# Substitutions in a minibinder directed at an actinomycete lysozyme

Target, a lysozyme from Actinomycetes: MLPLPRAPRVAAALLTAAVAGLTAFQTTTADAAPTRPVLTAEARAAGVTPGNATMGWRQQSPTAGRSAASTLPSTTAPSATTRVGAGSALASARTAAVKKKAFVPKGVLGIDVSSWQRDVNWDAQVKSGKVFAYVKATEGTGYKNPYFRSQYTGSYYAGMVRGAYHFATPNTSSGKKQAQVFAKNGGGWSPDGRTLPGVLDIEYNPYGSTCYGLSKASMVAWVKSFTAEYKRLTTRDAVIYTTTDWWTRCTGNSKALSATNPLWLARYATTPGTLPGGWTWATFWQYTNTPLDQNRFSSTYARLVVLATDAG

Starting design, a 64-residue minibinder: MKLNFNEEELDEEGRKIFEKYKKAYEKVKSKVRKGVTVSEAMDLLEASIELGRYKREKKIELKI

A model of the two together, with the target as the first chain:
Amino acid sequence: MLPLPRAPRVAAALLTAAVAGLTAFQTTTADAAPTRPVLTAEARAAGVTPGNATMGWRQQSPTAGRSAASTLPSTTAPSATTRVGAGSALASARTAAVKKKAFVPKGVLGIDVSSWQRDVNWDAQVKSGKVFAYVKATEGTGYKNPYFRSQYTGSYYAGMVRGAYHFATPNTSSGKKQAQVFAKNGGGWSPDGRTLPGVLDIEYNPYGSTCYGLSKASMVAWVKSFTAEYKRLTTRDAVIYTTTDWWTRCTGNSKALSATNPLWLARYATTPGTLPGGWTWATFWQYTNTPLDQNRFSSTYARLVVLATDAG
Amino acid sequence: MKLNFNEEELDEEGRKIFEKYKKAYEKVKSKVRKGVTVSEAMDLLEASIELGRYKREKKIELKI
Repeated sequence: MLPLPRAPRVAAALLTAAVAGLTAFQTTTADAAPTRPVLTAEARAAGVTPGNATMGWRQQSPTAGRSAASTLPSTTAPSATTRVGAGSALASARTAAVKKKAFVPKGVLGIDVSSWQRDVNWDAQVKSGKVFAYVKATEGTGYKNPYFRSQYTGSYYAGMVRGAYHFATPNTSSGKKQAQVFAKNGGGWSPDGRTLPGVLDIEYNPYGSTCYGLSKASMVAWVKSFTAEYKRLTTRDAVIYTTTDWWTRCTGNSKALSATNPLWLARYATTPGTLPGGWTWATFWQYTNTPLDQNRFSSTYARLVVLATDAG
Repeated sequence: MKLNFNEEELDEEGRKIFEKYKKAYEKVKSKVRKGVTVSEAMDLLEASIELGRYKREKKIELKI
């Protein structure tokens, strides 16, 4: 796959803080098949349950992403009539909240969703300016997003360019096997102008040690195994979603994938910051999870359509 | 072309929409290495959206 044009520069300034609130939401839920992996304390505190780890889960609020995907509230305080218990003070607070705008980078904007969002109001997402989406399909070999079909077809019917993503669990099975499960369960590709290449979401382990117990060399081999098989099945180079920190720690900051696989970098800030490996730009940048996971594609809408069309 | 639906389910309106889509798709595909214009990419996107709306209205199953 040829790399897309340079990522546009984002203005410095506002850091959008991810709020990680612990709620009653996190204890049971996704009773999947016979064996459920044990979550780390950090994953439980972030509201993760087995199978519902999302891109950037370490900073997820258990409820914020679902609500925003369904309703799409304004970027400020609720639009309900402001009550005046302290007229001046409330008016000033409301005005300050309105003037305090969340950072949005320039470029083509999209979201990513998983079972956290359940039913998504796709027309509202489009109305808010989102033109692409990525939808969780699978995790490891045993989890499939039960909302995948509705989310994947709903985004398509709303006129979005969309694709699927796979949450990697490198210690549970080979990269080849996980790519096969992914491609067979929604992660495939069609040269239809609407389907983006699939994504390998490889990041912090919600079930144990950060690097899944793999050496740096074994991790790189795992990623190569996944991306080689995905390319064999689909003709597309998978996008790699990660953070600079995780890639540095768990692959030794490997340059092995940067010539072939587009980067989707997660960093909740006003710039993508330092890129990992040999990547000189990020094709996608996940820049916030508030009110839900939001992303910038680094080029034009036309180039996004080309990415969805190009079979390699 | 790998289709995400069964072409045999199209009526006459659907076949016209699909032909418009195919033409736009082949134009973009033929130029992906040479430079696709904004107009060509947007023509494909619009045709693909129109086809998607038709498929939803006619309850044609999407293959995933």

The site on the target comprised a helical, largely aromatic surface from Phe148 to Tyr157, a loop carrying Pro191, Asp192 and Arg194, and the C-terminal helix and tail from Tyr301 to Gly312. The binder met it with two helices and their adjoining loops. Below, residues numbered up to 64 belong to the binder, and all higher numbers to the target.

All structures and binding changes were computed, not measured, and reflect how a structure prediction model rated each interface. Each variant was made from and compared with the working design, the best design up to that point.

## Tyrosine 25 to arginine, valine 32 to glutamate

Tyr25, in the binder's first helix, lay against target Pro191 and Thr309, while Val32, in the following loop, touched Val306 and Asp310. The variant was predicted to impair binding severely. The model could not place it reliably, so no contacts explain the result. Loss of the aromatic ring and a new negative charge near Asp310 were both plausible causes.

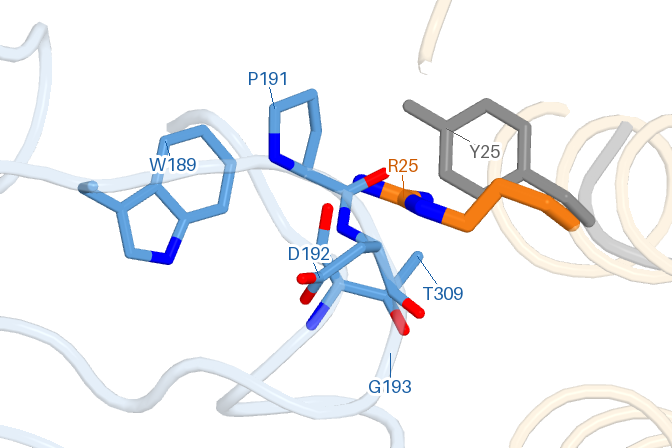
Tyrosine 25 to arginine, overlaid on the earlier pose, with the old side chain gray, the new one orange and target residues, including Pro191 and Thr309, blue. Dashes in these pictures mark polar contacts in a single prediction; only those that persist from model to model count as bonds in the text.

## Lysine 2 to arginine, alanine 41 to glycine, leucine 45 to valine

Lys2 grazed target Ser190 and Pro191. In the second helix, Ala41 rested on Ala302 and Val305, and Leu45 on Tyr301 and Val305. Predicted binding fell sharply, and no dependable pose emerged. Trimming two neighboring side chains may have hollowed out a hydrophobic contact, and both replacements also favor helices less.

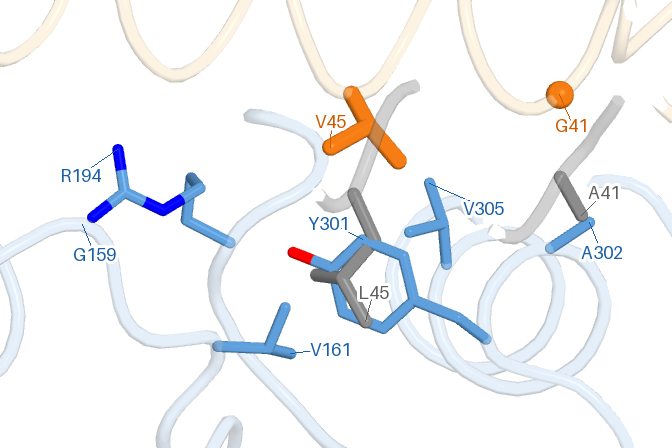
Leucine 45 to valine and alanine 41 to glycine, beside target Tyr301, Ala302 and Val305.

## Tyrosine 21 to histidine, leucine 62 to isoleucine

Tyr21, in the first helix, hydrogen-bonded to the backbone of target Asp192. Leu62, in the binder's tail, lay against Thr153, Tyr156 and Tyr157, and its backbone bonded to Arg149. The pair was predicted to improve binding, and the variant became the working design.

His21 kept the hydrogen bond and also pressed against Asp192, while Ile62 kept the packing without the bond to Arg149. Elsewhere, Tyr25 reached Asp192 and Leu44 reached Gly193, although Ser48 lost a bond to Arg194. A closer fit to the target loop may account for the gain.

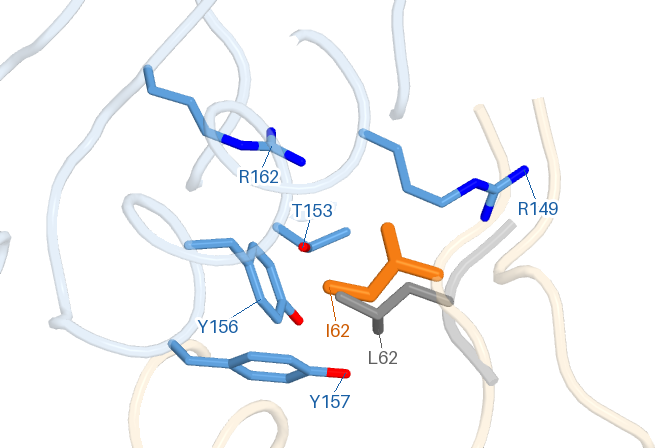
Leucine 62 to isoleucine, among target Arg149, Thr153, Tyr156 and Tyr157.

## Histidine 21 to asparagine, valine 32 to serine, arginine 33 to glycine

His21 bonded to target Asp192, Val32 now only brushed Val306, and Arg33 bonded to the backbone of Gly312. Together the substitutions improved predicted binding, and all three were carried forward.

Asn21 and Ser32 made little contact, but Gly33 formed a backbone-to-backbone hydrogen bond with Ala311. Target Asp310 gained a hydrogen bond from Tyr25 and a salt bridge with Lys29, and Asn4 bonded to Asp192. A less bulky, more flexible loop perhaps let the first helix settle against the target's tail, though no single substitution can be credited.

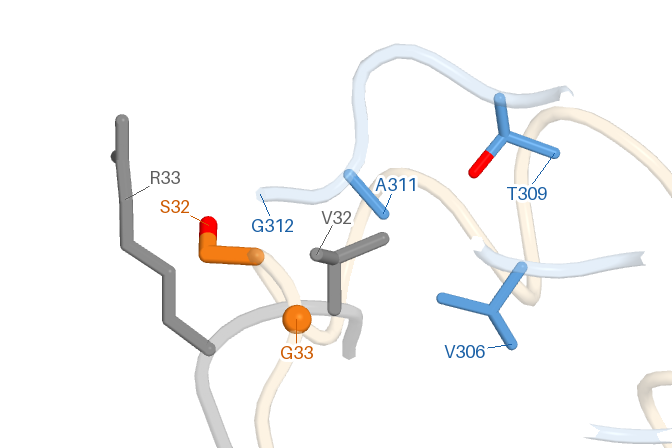
Arginine 33 to glycine and valine 32 to serine, near target Val306, Ala311 and Gly312.

## Lysine 29 to aspartate, arginine 56 to methionine, isoleucine 62 to glutamine

Lys29 held the salt bridge to target Asp310, and Arg56, in the second helix, lay on Tyr157. Ile62 touched Thr153, Tyr156 and Tyr157 and had regained the backbone bond to Arg149. A large loss of binding was predicted. No reliable pose was found, but aspartate would be expected to repel Asp310, and polar glutamine to suit the tyrosine rings less well than isoleucine.

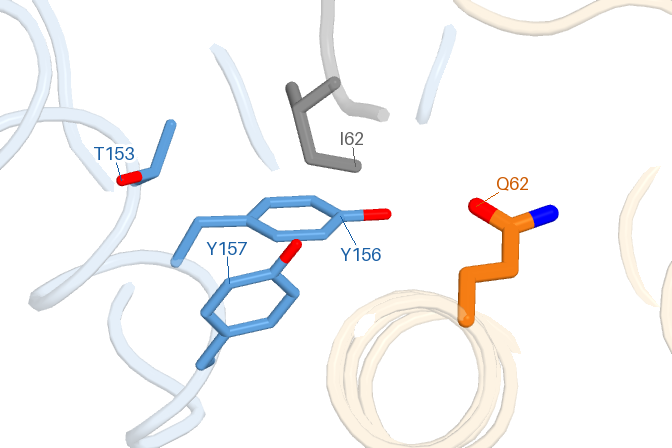
Isoleucine 62 to glutamine, overlaid on the earlier pose beside target Thr153, Tyr156 and Tyr157.

## Alanine 41 to serine, isoleucine 64 to tryptophan

Ala41 sat on target Ala302 and Val305, and the terminal Ile64 on Phe148, Arg149 and Tyr152. This variant was predicted to impair binding.

Trp64 extended to Thr153 and Gly186, but the binder shifted, Ser41 made only marginal contact, and Tyr25 lost its packing against Pro191 and Asp192. The large ring may have displaced the binder, or the hydroxyl may have fitted poorly in a nonpolar spot.

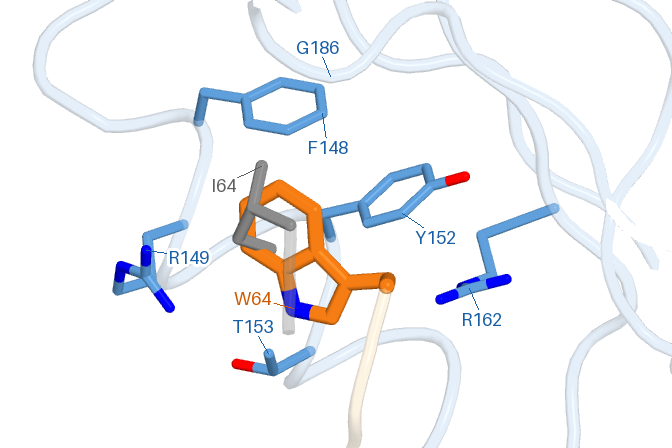
Isoleucine 64 to tryptophan, with target Phe148, Arg149, Tyr152, Thr153 and Gly186.

## Tyrosine 25 to glutamate, serine 48 to arginine

Tyr25 spanned target Pro191, Asp192, Gly193 and Thr309 and hydrogen-bonded to Asp310. Ser48, midway along the second helix, touched Arg194 and bonded to it through its backbone. Modelled binding was greatly impaired.

In a shifted pose, Glu25 had no stable contact and the Lys29 salt bridge was gone. Arg48 bonded to the Gly193 backbone but lay close to the positive Arg194. Both charges were probably mismatched, since the glutamate replaced a ring that had sat between two target aspartates.

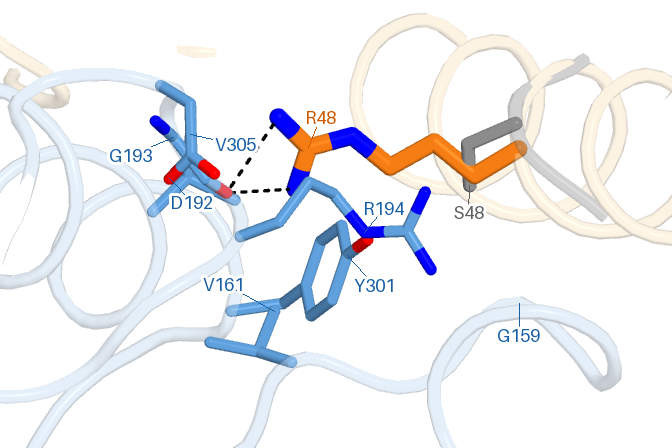
Serine 48 to arginine near target Gly193, Arg194 and Val305, with the old binder overlaid on the new pose.

## Tyrosine 25 to valine, lysine 55 to tyrosine, arginine 56 to glutamine

Tyr25 bridged the target's loop and tail, Lys55 touched and hydrogen-bonded to Tyr156, and Arg56 lay on Tyr157. The combination was predicted to impair binding strongly.

The binder moved, leaving Val25 scarcely in reach of Gly193 and Tyr55 grazing Tyr157, while Gln56 still rested on that ring. Valine was probably too short to replace the tyrosine bridge, though the other substitutions may have contributed.

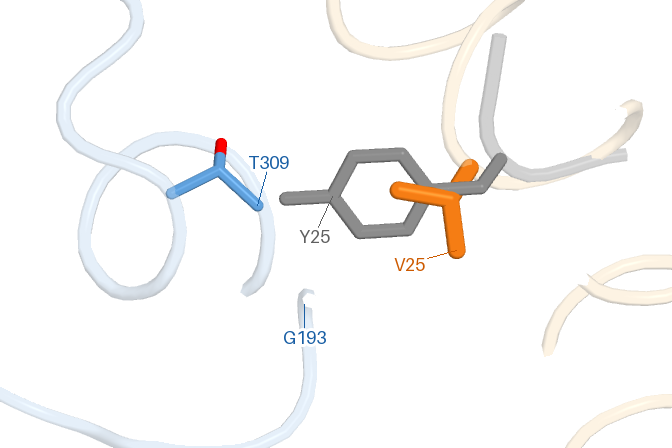
Tyrosine 25 to valine near target Gly193 and Thr309, with the old binder overlaid on the new pose.

## Lysine 55 to alanine, arginine 56 to isoleucine

Lys55 and Arg56 engaged the adjacent target rings of Tyr156 and Tyr157. Replacing both caused a steep drop in predicted binding.

Ile56 stayed on Tyr157, but Ala55 hardly reached the target, and in the altered pose Tyr25 left Gly193 and Thr309. This end of the helix may need longer side chains to cover the tyrosines and steady the binder.

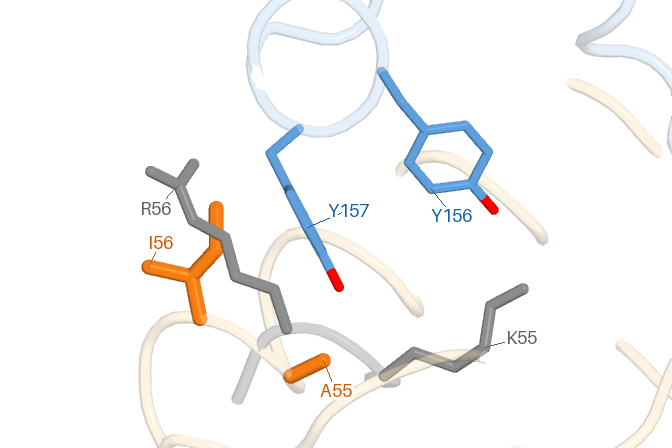
Arginine 56 to isoleucine and lysine 55 to alanine, facing target Tyr156 and Tyr157.

## Lysine 55 to leucine, isoleucine 62 to leucine

Lys55 bonded to target Tyr156, and Ile62 lay against that ring, Thr153 and Tyr157. Binding was predicted to improve, and this variant, which restored the original Leu62, became the working design.

Leu55 packed against Tyr157, while Leu62 touched both tyrosines and made backbone hydrogen bonds to Arg149 and Tyr157. Lys2 engaged Pro191 and Leu3 reached Tyr156, although the bonds from Asn4 to Asp192 and from Tyr25 to Asp310 were lost. The leucines probably formed a hydrophobic cluster around the two rings, making the lysine's hydrogen bond dispensable.

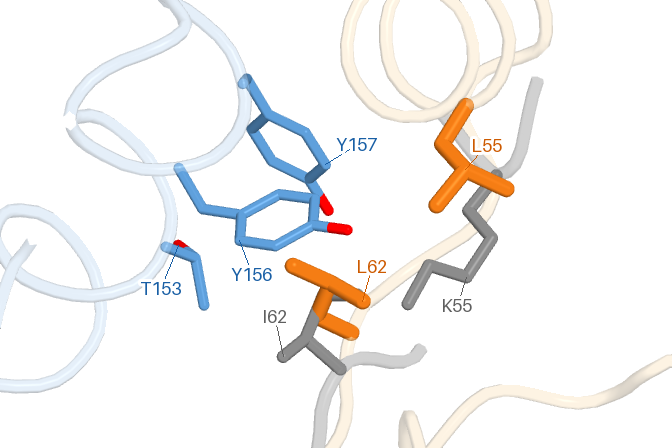
Isoleucine 62 to leucine and lysine 55 to leucine, beside target Thr153, Tyr156 and Tyr157.

## Lysine 2 to tyrosine, leucine 62 to arginine

Lys2 lay on target Pro191, their backbones hydrogen-bonded, and Leu62 covered Tyr156 and Tyr157. The substitutions impaired predicted binding.

The pose changed, with Tyr2 resting on Asp192 and Arg62 keeping only a backbone bond to Tyr157. The lost packing suggested, as the glutamine variant had, that position 62 prefers a nonpolar side chain.

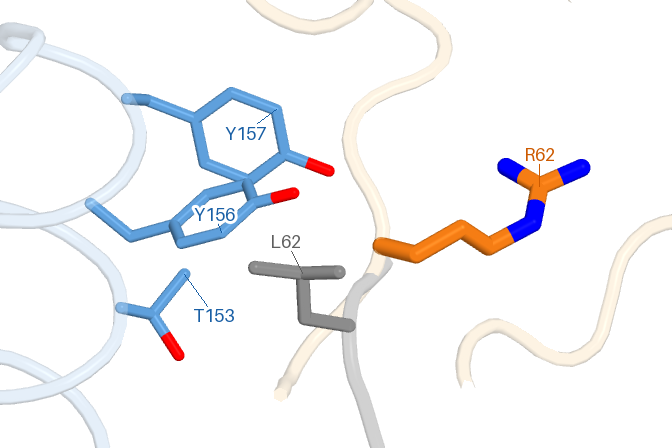
Leucine 62 to arginine, beside target Thr153, Tyr156 and Tyr157.

## Tyrosine 25 to glutamine, isoleucine 64 to tyrosine

Tyr25 now bonded to the backbone of target Pro191 while spanning the loop and Thr309. Ile64 touched Phe148, Arg149, Tyr152 and Thr153. The model predicted weaker binding for this pair.

Gln25 only brushed the loop, Tyr64 lacked the Thr153 contact, and Lys2 left Pro191 as the binder shifted. A flexible amide probably could not replace the broad ring at position 25, and extra bulk at position 64 brought no evident compensation.

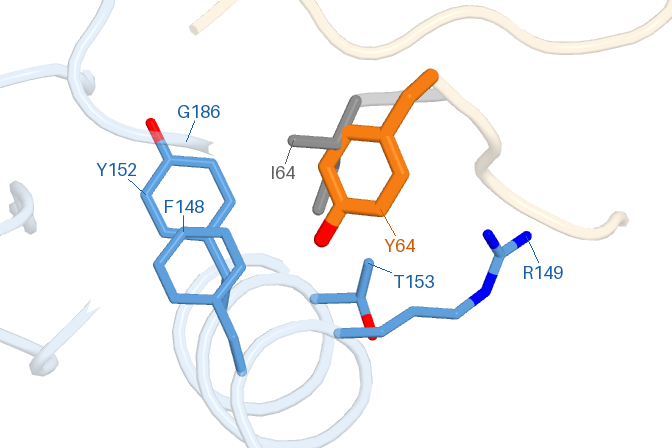
Isoleucine 64 to tyrosine, with target Phe148, Arg149, Tyr152 and Thr153.

## Methionine 1 to tyrosine, isoleucine 49 to valine, glutamate 61 to glutamine

Met1 grazed target Pro191 and Asp192, Ile49 in the second helix sat on Gly159, and Glu61 in the tail formed a salt bridge with Arg149. The variant was predicted to impair binding.

Tyr1 remained peripheral and Val49 still touched Gly159, whereas neutral Gln61 merely skimmed Tyr157. The missing salt bridge was the likeliest cause, although it was not tested alone.

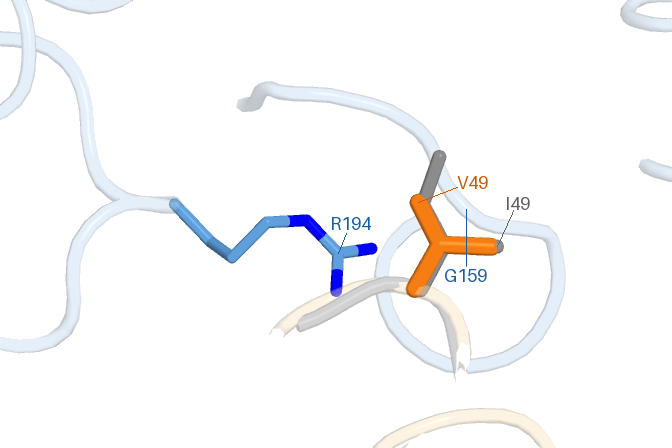
Isoleucine 49 to valine, near target Gly159 and Arg194.

## Valine 36 to tryptophan, isoleucine 49 to tryptophan, lysine 63 to glutamate

Val36, in the loop between the helices, touched target Val306. Ile49 lay on Gly159, and Lys63 scarcely met Arg149. Predicted binding declined.

Trp36 spread across Ala302, Arg303 and Val306, Trp49 added a bond to the Gly159 backbone, and Glu63 had no lasting contact. Tyr25 regained its bonds to Asp310, but Lys2 left Pro191 and Leu3 left Tyr156. These mixed changes did not clearly explain the result.

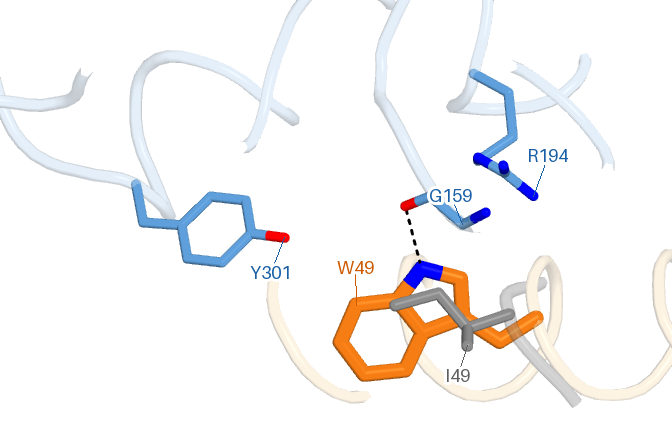
Isoleucine 49 to tryptophan, near target Gly159, Arg194 and Tyr301.

## Asparagine 21 to tyrosine, valine 36 to glutamine

Asn21 lightly touched target Tyr156, and Val36 rested on Val306. These substitutions were predicted to impair binding.

Tyr21 recovered its original bond to the Asp192 backbone, but Gln36 lay on Ala311 instead of Val306, and the shifted binder lost the contact between Lys2 and Pro191. Either the loss of a small nonpolar contact or the return of bulk at position 21 could have been responsible.

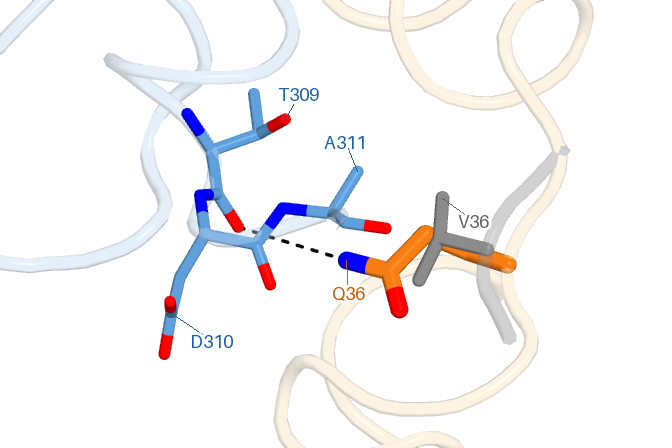
Valine 36 to glutamine near target Thr309, Asp310 and Ala311, with the old binder overlaid on the new pose.

## The final design

The best design overall was the working design containing Leu55 and Leu62: MKLNFNEEELDEEGRKIFEKNKKAYEKVKSKSGKGVTVSEAMDLLEASIELGRYLREKKIELKI

It differed from the start by tyrosine 21 to asparagine, valine 32 to serine, arginine 33 to glycine and lysine 55 to leucine. It was predicted to bind far better than the starting design, with a confidently modelled interface.

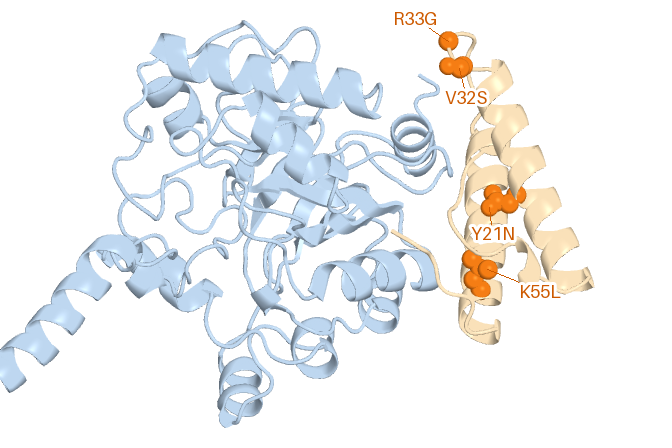
The final complex, with the target pale blue, the binder pale orange and side chains that differ from the start as orange spheres.

## What this target wants from a binder

Because substitutions were always made in groups, the preferences at single positions are inferences. The predictions most consistently favored tyrosine at binder position 25, bridging the target's Pro191 loop and Thr309. Beside it, they favored positive Lys29 near target Asp310, and small Ser32 and Gly33 against the target's tail.

On the target's C-terminal helix, the predictions favored the nonpolar face formed by Val36, Ala41, Met42 and Leu45, with small, polar Ser48 next to Arg194. Around target Tyr156 and Tyr157, they favored leucine at 55, leucine or isoleucine at 62, and arginine at 56, which in the final design also formed a salt bridge with Asp123. Acidic Glu61 paired with target Arg149, and aliphatic Ile64 covered Phe148 and Tyr152.

The predictions disfavored variants that replaced Tyr25 or Arg56, put like charges near target Asp310 or Arg194, shrank the hydrophobic contacts or made them polar, or added large aromatics at positions 36, 49 or 64. Extra local contacts from a bigger side chain often came with losses elsewhere and weaker predicted binding.